Mutational analysis of an antibody Fv designed against the S1 motif domain of bS1

The target is the S1 motif domain of small ribosomal subunit protein bS1 from Rickettsia typhi: GEFVDGTIFGRVKGGFTVDLSGVVAFLPGSQVDVRPIKDPTSIMNIKQPFKILSMDKKLGNIVVSRR

The starting design is an antibody Fv: VH: QVQLVQSGAEVKKPGASVKVSCKAFGYTDDIDLLHWVRQAPGQGLEWVGWIEPEAGFKNYAQKFQGRVTMTRDTSISTAYMELSRLRSDDTAVYYCARIITWYDDDDPDGYWGQGTMVTVSS VL: DIQMTQSPSSVSASVGDRVTIACRASQSISSDLNWYQQRPGKAPQLLIYAASSLQSGVPSRFSGSGSGTDFTLTINSLQPEDFATYYCQQYADVSLTFGGGTKLEIK

The two are predicted to dock like this:
């Protein structure tokens, strides 16, 4: 449940990829905002805080929330 | 329309592992997160986890952490759920599903596989 | 995890009746709630998404309401095909949870 700064840099099915200072995390589409966002480019390439929801550094599997 | 077709029923002994497959047919580009949900006989629905099939990100219910592995093979549009160290209370129908979130609001459609019965008995 | 408490666990009703099923979340989930119908031996089918939005092809006698922690599925003028088990399911958290289910039986 920690907050870290990250930048959304790509889109995959079901969500977005986020750069957390060189480590890639997944932002599920449901975790972008409490309301739908119609233009995803408005949140891309901007340094912003994310909450870490789960982390397995060995497997490179980090899931974050922006809500 | 996407159709999810699962592998056939399995009978396993306690301590074994099972790997259930879920193949997507039709417009495979429509599958975002693929969820696995199980249902023991006469019981309710229990979420097991999800996999994001493009990049391979995953999230498992705490109850299954350490026993479940979700994988995919994008070349054949197939996802897998493997459950290890089986015990009798793992007996259930296992479903793969696309579950709607309101972020997917363009005429949303939920797809559920037909279910795979896994029976764990001595 | 967000706990989903569904009530009643079963209800007996007649064709033509109005039935209300409740679902309560252990914390606010905004409107991030789905309702499913499951007939015996079949996979669940989505009825309602986003708490109140009817899925395409679902009869208008089904309606959903609520936000925050308290949600309701209402079936007006029950039909024979409506006798099934109903589940709520939250998607506010990245880890999903279902309610325990409500079995709707013919009286």

The site spans several target strands, which present A25, F26, P28, N61 and V63, and nearby loops, one carrying V12, K13 and G14. Heavy-chain CDR-H2 lies across the strands and reaches this loop, as does CDR-H1, while the light chain contacts target P28, Q31, L53 and R67. Numbering is sequential along each chain and follows no antibody convention.

Structures and outcomes alike are computational predictions, with nothing measured in the laboratory. Each mutant is made from, and compared with, the best design so far, called the parent.

The first mutant is heavy-chain E52Q+K58I. E52 rests against target V12 and F26, and the backbone of K58 hydrogen-bonds to target N61. The pair raises predicted affinity and is carried forward. Q52 keeps the F26 contact and gains a hydrogen bond to the target K13 backbone, while I58 preserves the bond to N61. An amide can donate a hydrogen bond where a carboxylate cannot, which may explain the gain, although neither mutation is tested alone.

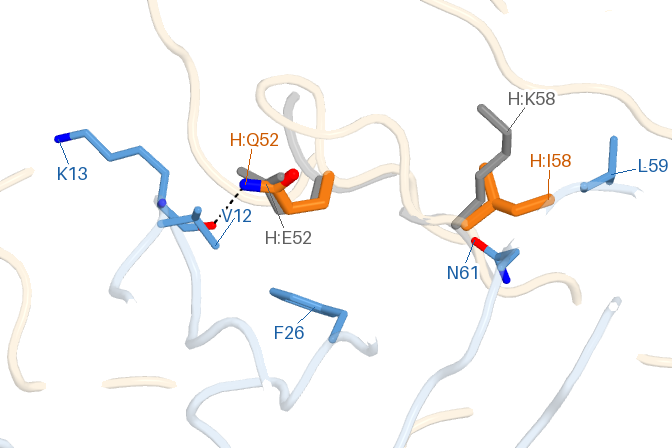
Heavy-chain E52Q+K58I near target V12, K13, F26 and N61, with old side chains gray, new ones orange and target residues blue. Only one of the repeated predictions is pictured each time, with dashes for its possible hydrogen bonds; only those that persist from model to model count as bonds in the text.

Heavy-chain Q52N+E54S shortens two residues that bond to the target K13 backbone, with E54 also lying against target V12. In the modelled complex, this mutant binds less favorably than the parent. N52 retains the glutamine's contacts, but S54 only grazes K13, so the loss probably arises at position 54.

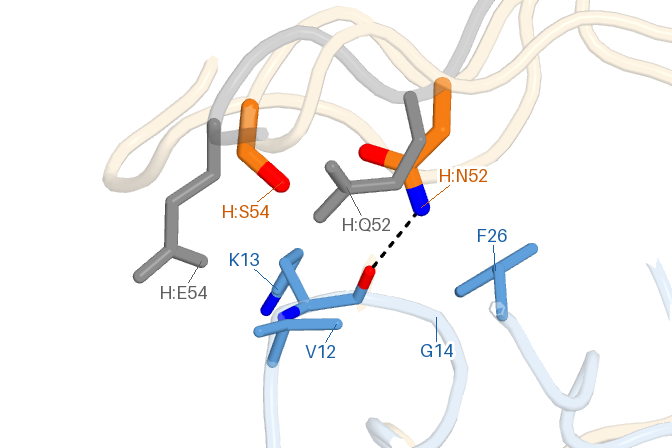
Heavy-chain Q52N+E54S with target V12, K13, G14 and F26.

Heavy-chain T101Q + light-chain D93L alters residues that brush target S30 and Q31, respectively. Its predicted effect is to reduce binding. The new side chains make equally marginal contacts, which leaves the result unexplained.

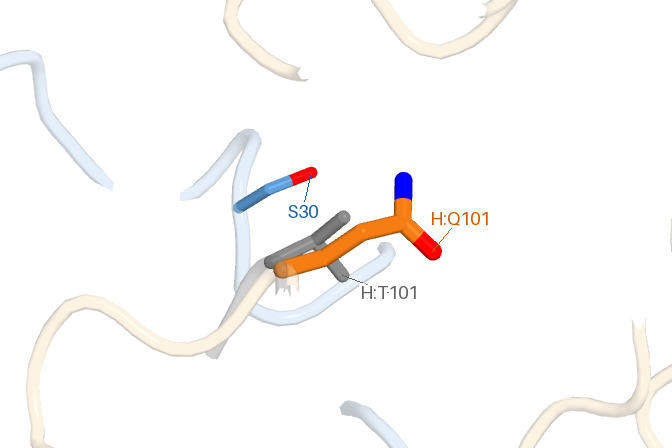
Heavy-chain T101Q beside target S30.

Heavy-chain Q52F+A55L replaces the glutamine bonded to target K13 and an alanine with no stable contact. Computed affinity worsens. F52 lies against target V12 and F26, and L55 skims target T17, but positions 52 and 54 both lose their bonds to K13. A few contacts gained elsewhere apparently cannot make up for these polar interactions.

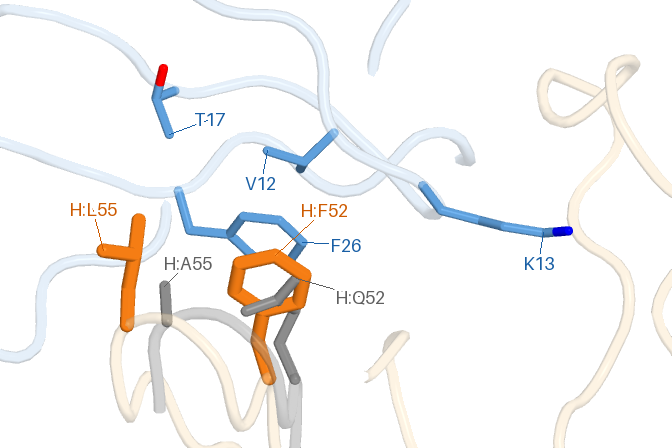
Heavy-chain Q52F+A55L with target V12, K13, T17 and F26.

Heavy-chain W50P+N59L changes a tryptophan covering target F26, P28 and V63 and an asparagine at the edge of target S54. The pair sharply lowers predicted affinity. Neither new residue holds a target contact, and heavy-chain L33, E54 and F57 each lose an interaction. Removing the broad indole from this hydrophobic patch is the likeliest cause, and proline may also distort the backbone.

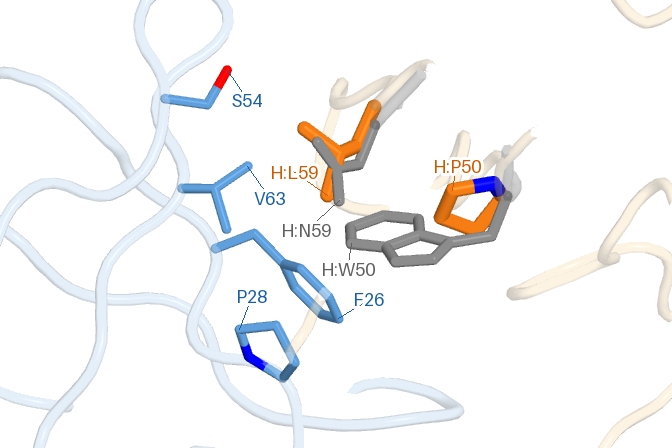
Heavy-chain W50P+N59L with target F26, P28, S54 and V63.

Heavy-chain E54D+F57L shortens the glutamate at target V12 and K13 and removes the ring lying on target A25 and F26. The modelled mutant binds far less favorably than the parent. It cannot be placed reliably on the target, so lost reach and lost aromatic packing are only possible explanations.

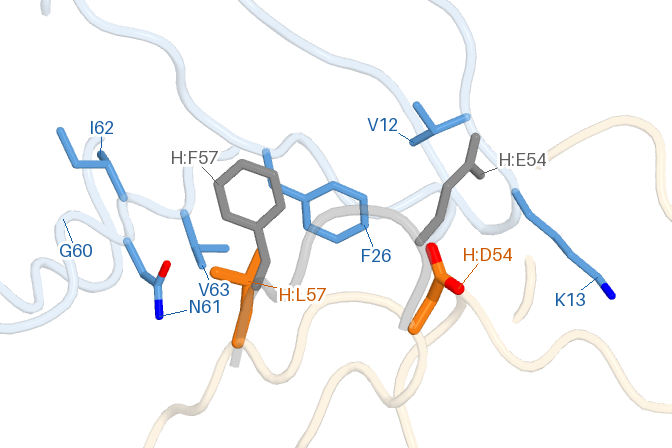
Heavy-chain E54D+F57L with target V12, K13, F26 and N61.

Heavy-chain Q52W+F57I changes two neighbors of target F26, one of which also bonds to target K13. The expected effect is to reduce binding greatly. No dependable binding mode emerges. Tryptophan may crowd the target loop, while isoleucine lacks the flat face of phenylalanine.

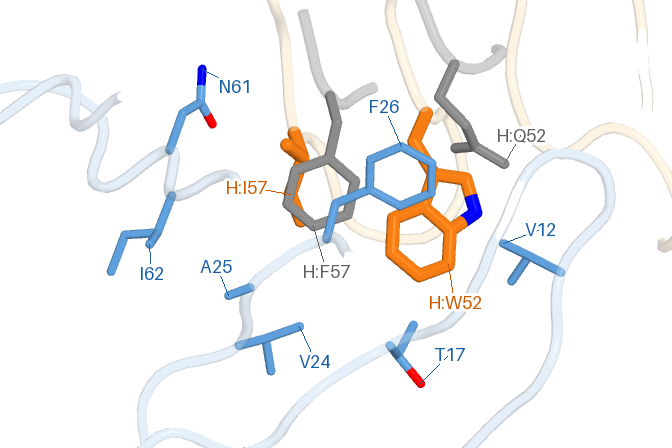
Heavy-chain Q52W+F57I with target V12, T17, A25 and F26.

Heavy-chain I31L+F57L alters a residue that just reaches target K13, together with the ring on target A25 and F26. Predicted affinity falls steeply, and the geometry of the complex is uncertain. Because I31L is conservative and peripheral, suspicion falls mainly on the loss of F57.

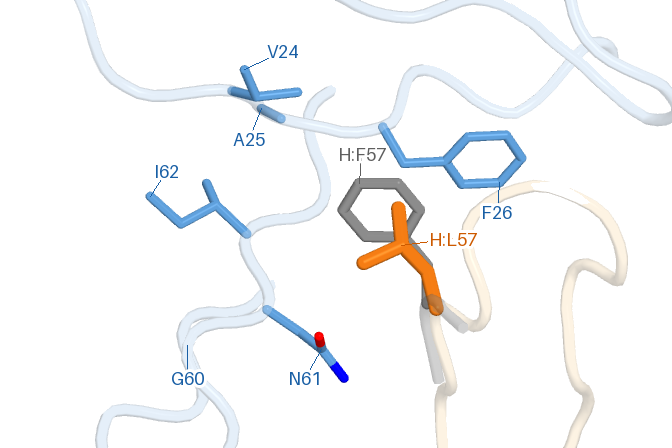
Heavy-chain F57L with target V24, A25, F26 and N61.

Heavy-chain E54I puts a branched hydrophobic residue in place of the glutamate that touches target V12 and bonds to the K13 backbone. The mutation lowers predicted affinity. I54 makes no lasting contact, even with V12, suggesting that this position needs the length and hydrogen-bond acceptor of glutamate.

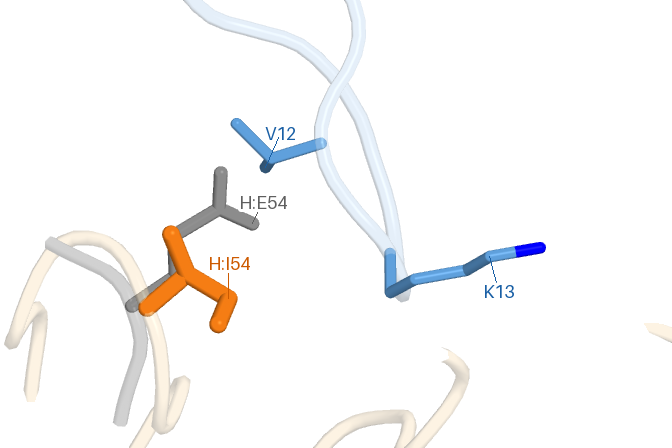
Heavy-chain E54I with target V12 and K13.

Heavy-chain G56A+T101I enlarges residues in slight contact with target N61 and S30, respectively. In the computed complex, the mutant binds less favorably than the parent. Both contacts stay slight, while target V12 trades heavy-chain E54 for Q52 as a partner. The contacts give no clear cause, though CDR-H2 may benefit from glycine's flexibility.

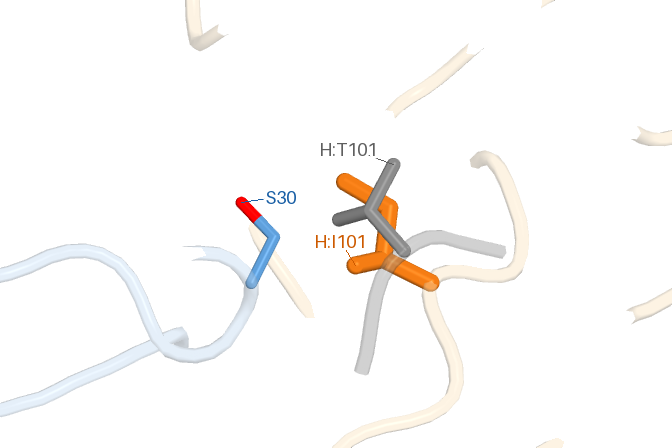
Heavy-chain T101I beside target S30.

Heavy-chain L33I+E54R reshapes a leucine resting on target F26 and reverses the charge of the glutamate at target V12 and K13. Its predicted effect is a large reduction in binding. The resulting placement is unreliable, but arginine cannot accept the glutamate's hydrogen bond and may be repelled by K13. The share due to L33I is unknown.

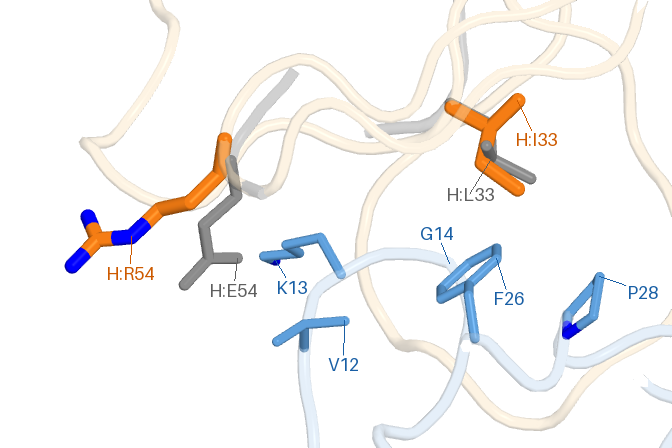
Heavy-chain L33I+E54R with target V12, K13, F26 and P28.

Heavy-chain Q52S+E54N substitutes shorter polar residues for the two side chains bonded to the target K13 backbone. Computed affinity worsens severely. There is no trustworthy structure to inspect, but the shortened pair plausibly fails to reach the loop.

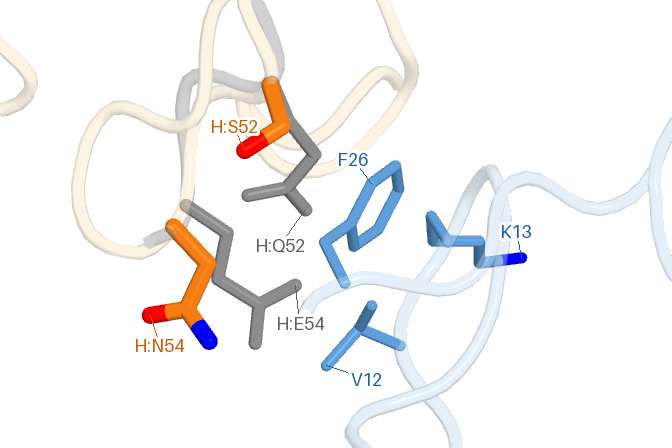
Heavy-chain Q52S+E54N with target V12, K13 and F26.

Heavy-chain P53M+Y103P replaces a proline with no persistent target contact and a tyrosine that, in this parent, only brushes target P36. The pair raises predicted affinity, and the mutant becomes the parent. Neither new residue engages the target, but the heavy-chain D29 backbone regains a hydrogen bond to target K13 as heavy-chain D30 loses contact with it. The benefit may come indirectly through loop shape and cannot be assigned to either mutation.

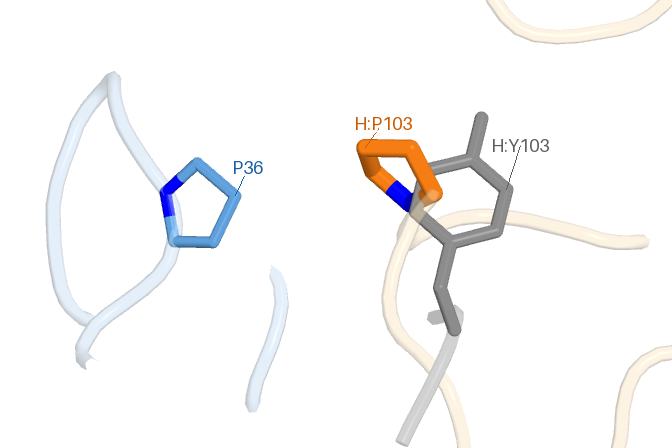
Heavy-chain Y103P near target P36, with the old binder laid onto the new pose.

Heavy-chain L33D+F57W changes two hydrophobic partners of target F26. The modelled mutant binds far less favorably than the parent. W57 spreads over target T17, V24, A25, F26 and N61, but D33 has no stable partner, and the heavy-chain D29 bond to target K13 disappears. A charge beside the hydrophobic patch is probably costly, and the wider footprint of W57 need not be a benefit.

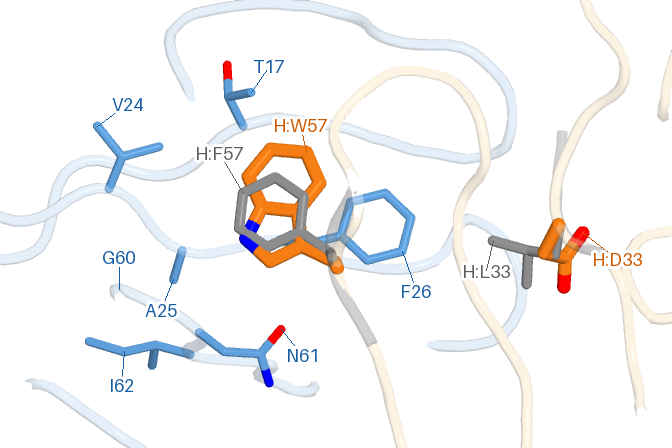
Heavy-chain L33D+F57W with target T17, V24, A25, F26 and N61.

Heavy-chain I31D+F57L introduces an acid at a position grazing target K13 and replaces the ring on target A25 and F26. The computed effect is to weaken binding greatly, with no reliable placement on the target. Every mutant containing F57L has fared similarly, which points to the shared mutation.

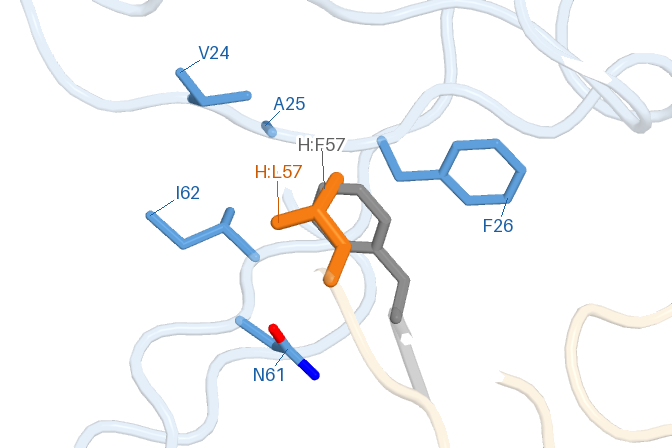
Heavy-chain F57L with target V24, A25, F26 and I62.

Heavy-chain F57H exchanges the phenyl ring on target A25 and F26 for a smaller, more polar one. Predicted affinity drops sharply. H57 still meets F26 but loses A25, suggesting that aromaticity is insufficient without the size and hydrophobicity of phenylalanine.

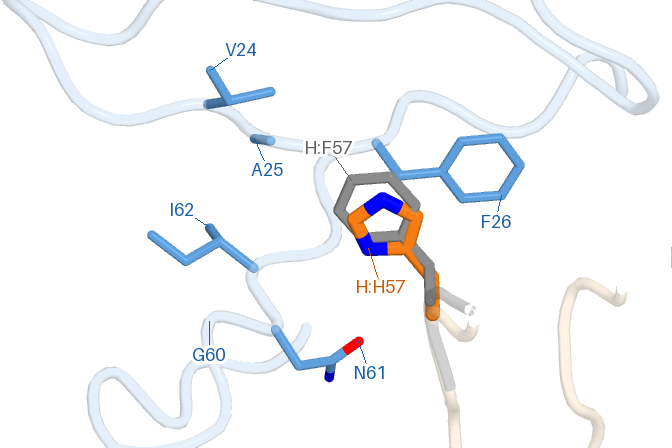
Heavy-chain F57H with target V24, A25, F26 and N61.

Heavy-chain A55L, now on its own, extends a side chain that has no stable target contact. It raises predicted affinity and is carried forward. L55 settles against target V12, probably adding hydrophobic burial while the hydrogen bonds remain. The earlier loss with Q52F+A55L therefore likely reflects Q52F, although the parents differ.

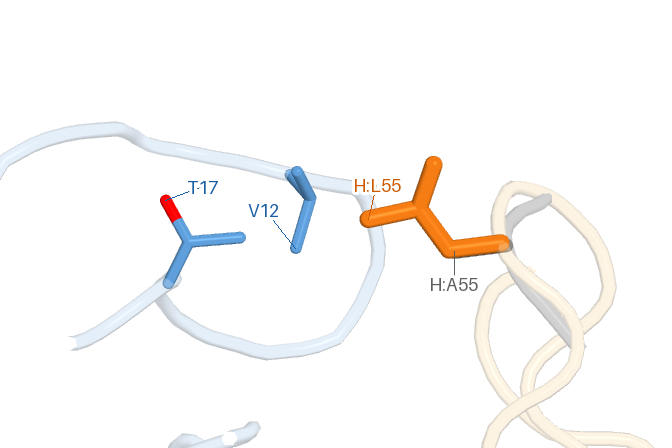
Heavy-chain A55L with target V12 and T17.

Heavy-chain Q52S shortens the glutamine that bridges target F26 and the K13 backbone. In the modelled complex, the mutant binds far less favorably than the parent. S52 loses both contacts, and heavy-chain D29 and E54 also lose their bonds to K13, despite some new contacts nearby. Q52 thus appears to support a network around the target loop.

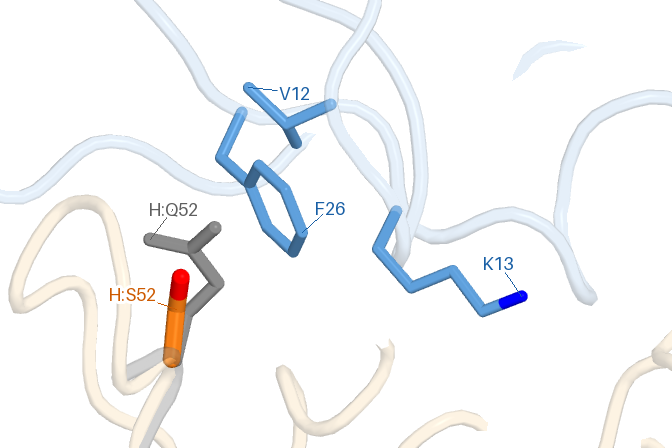
Heavy-chain Q52S with target V12, K13 and F26.

The best design overall carries heavy-chain E52Q+P53M+A55L+K58I+Y103P and an unchanged light chain. It is predicted to bind far better than the starting design, through a confidently modelled interface.

Its sequence is: VH: QVQLVQSGAEVKKPGASVKVSCKAFGYTDDIDLLHWVRQAPGQGLEWVGWIQMELGFINYAQKFQGRVTMTRDTSISTAYMELSRLRSDDTAVYYCARIITWPDDDDPDGYWGQGTMVTVSS VL: DIQMTQSPSSVSASVGDRVTIACRASQSISSDLNWYQQRPGKAPQLLIYAASSLQSGVPSRFSGSGSGTDFTLTINSLQPEDFATYYCQQYADVSLTFGGGTKLEIK

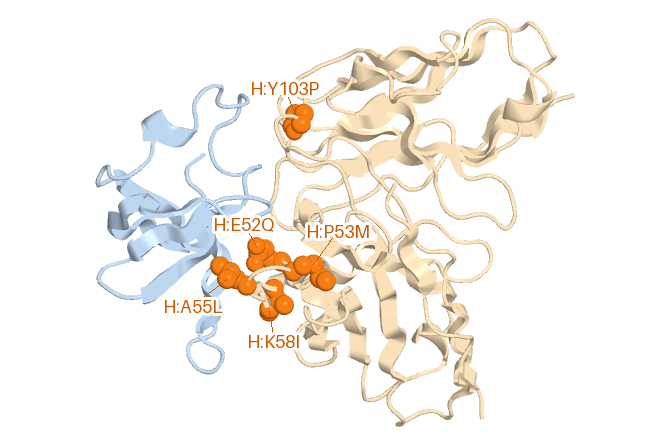
The whole final complex, with the target pale blue, the binder pale orange and side chains that differ from the start as orange spheres.

The predictions favor a binder that surrounds target F26 with hydrophobic side chains: heavy-chain L33, W50 and F57, with the most direct evidence for phenylalanine at 57. At the target K13 backbone they favor long polar side chains, glutamine at heavy-chain 52 and glutamate at 54, with leucine at 55 covering target V12. The heavy-chain I58 backbone bonds to target N61, the light-chain A92 backbone bonds to target Q31 and R67, and light-chain D32 forms a salt bridge with R67, although these two light-chain positions are untested.

The predictions disfavor shortening heavy-chain residues 52 and 54 or exchanging their hydrogen bonds for hydrophobic bulk. They also disfavor mutants that replace heavy-chain W50 or F57, or that place an acid at 33 or a positive charge at 54, though much of this evidence comes from paired mutations. Added hydrophobic surface is expected to help where it reaches an adjacent nonpolar target residue and leaves the hydrogen bonds to the K13 loop intact.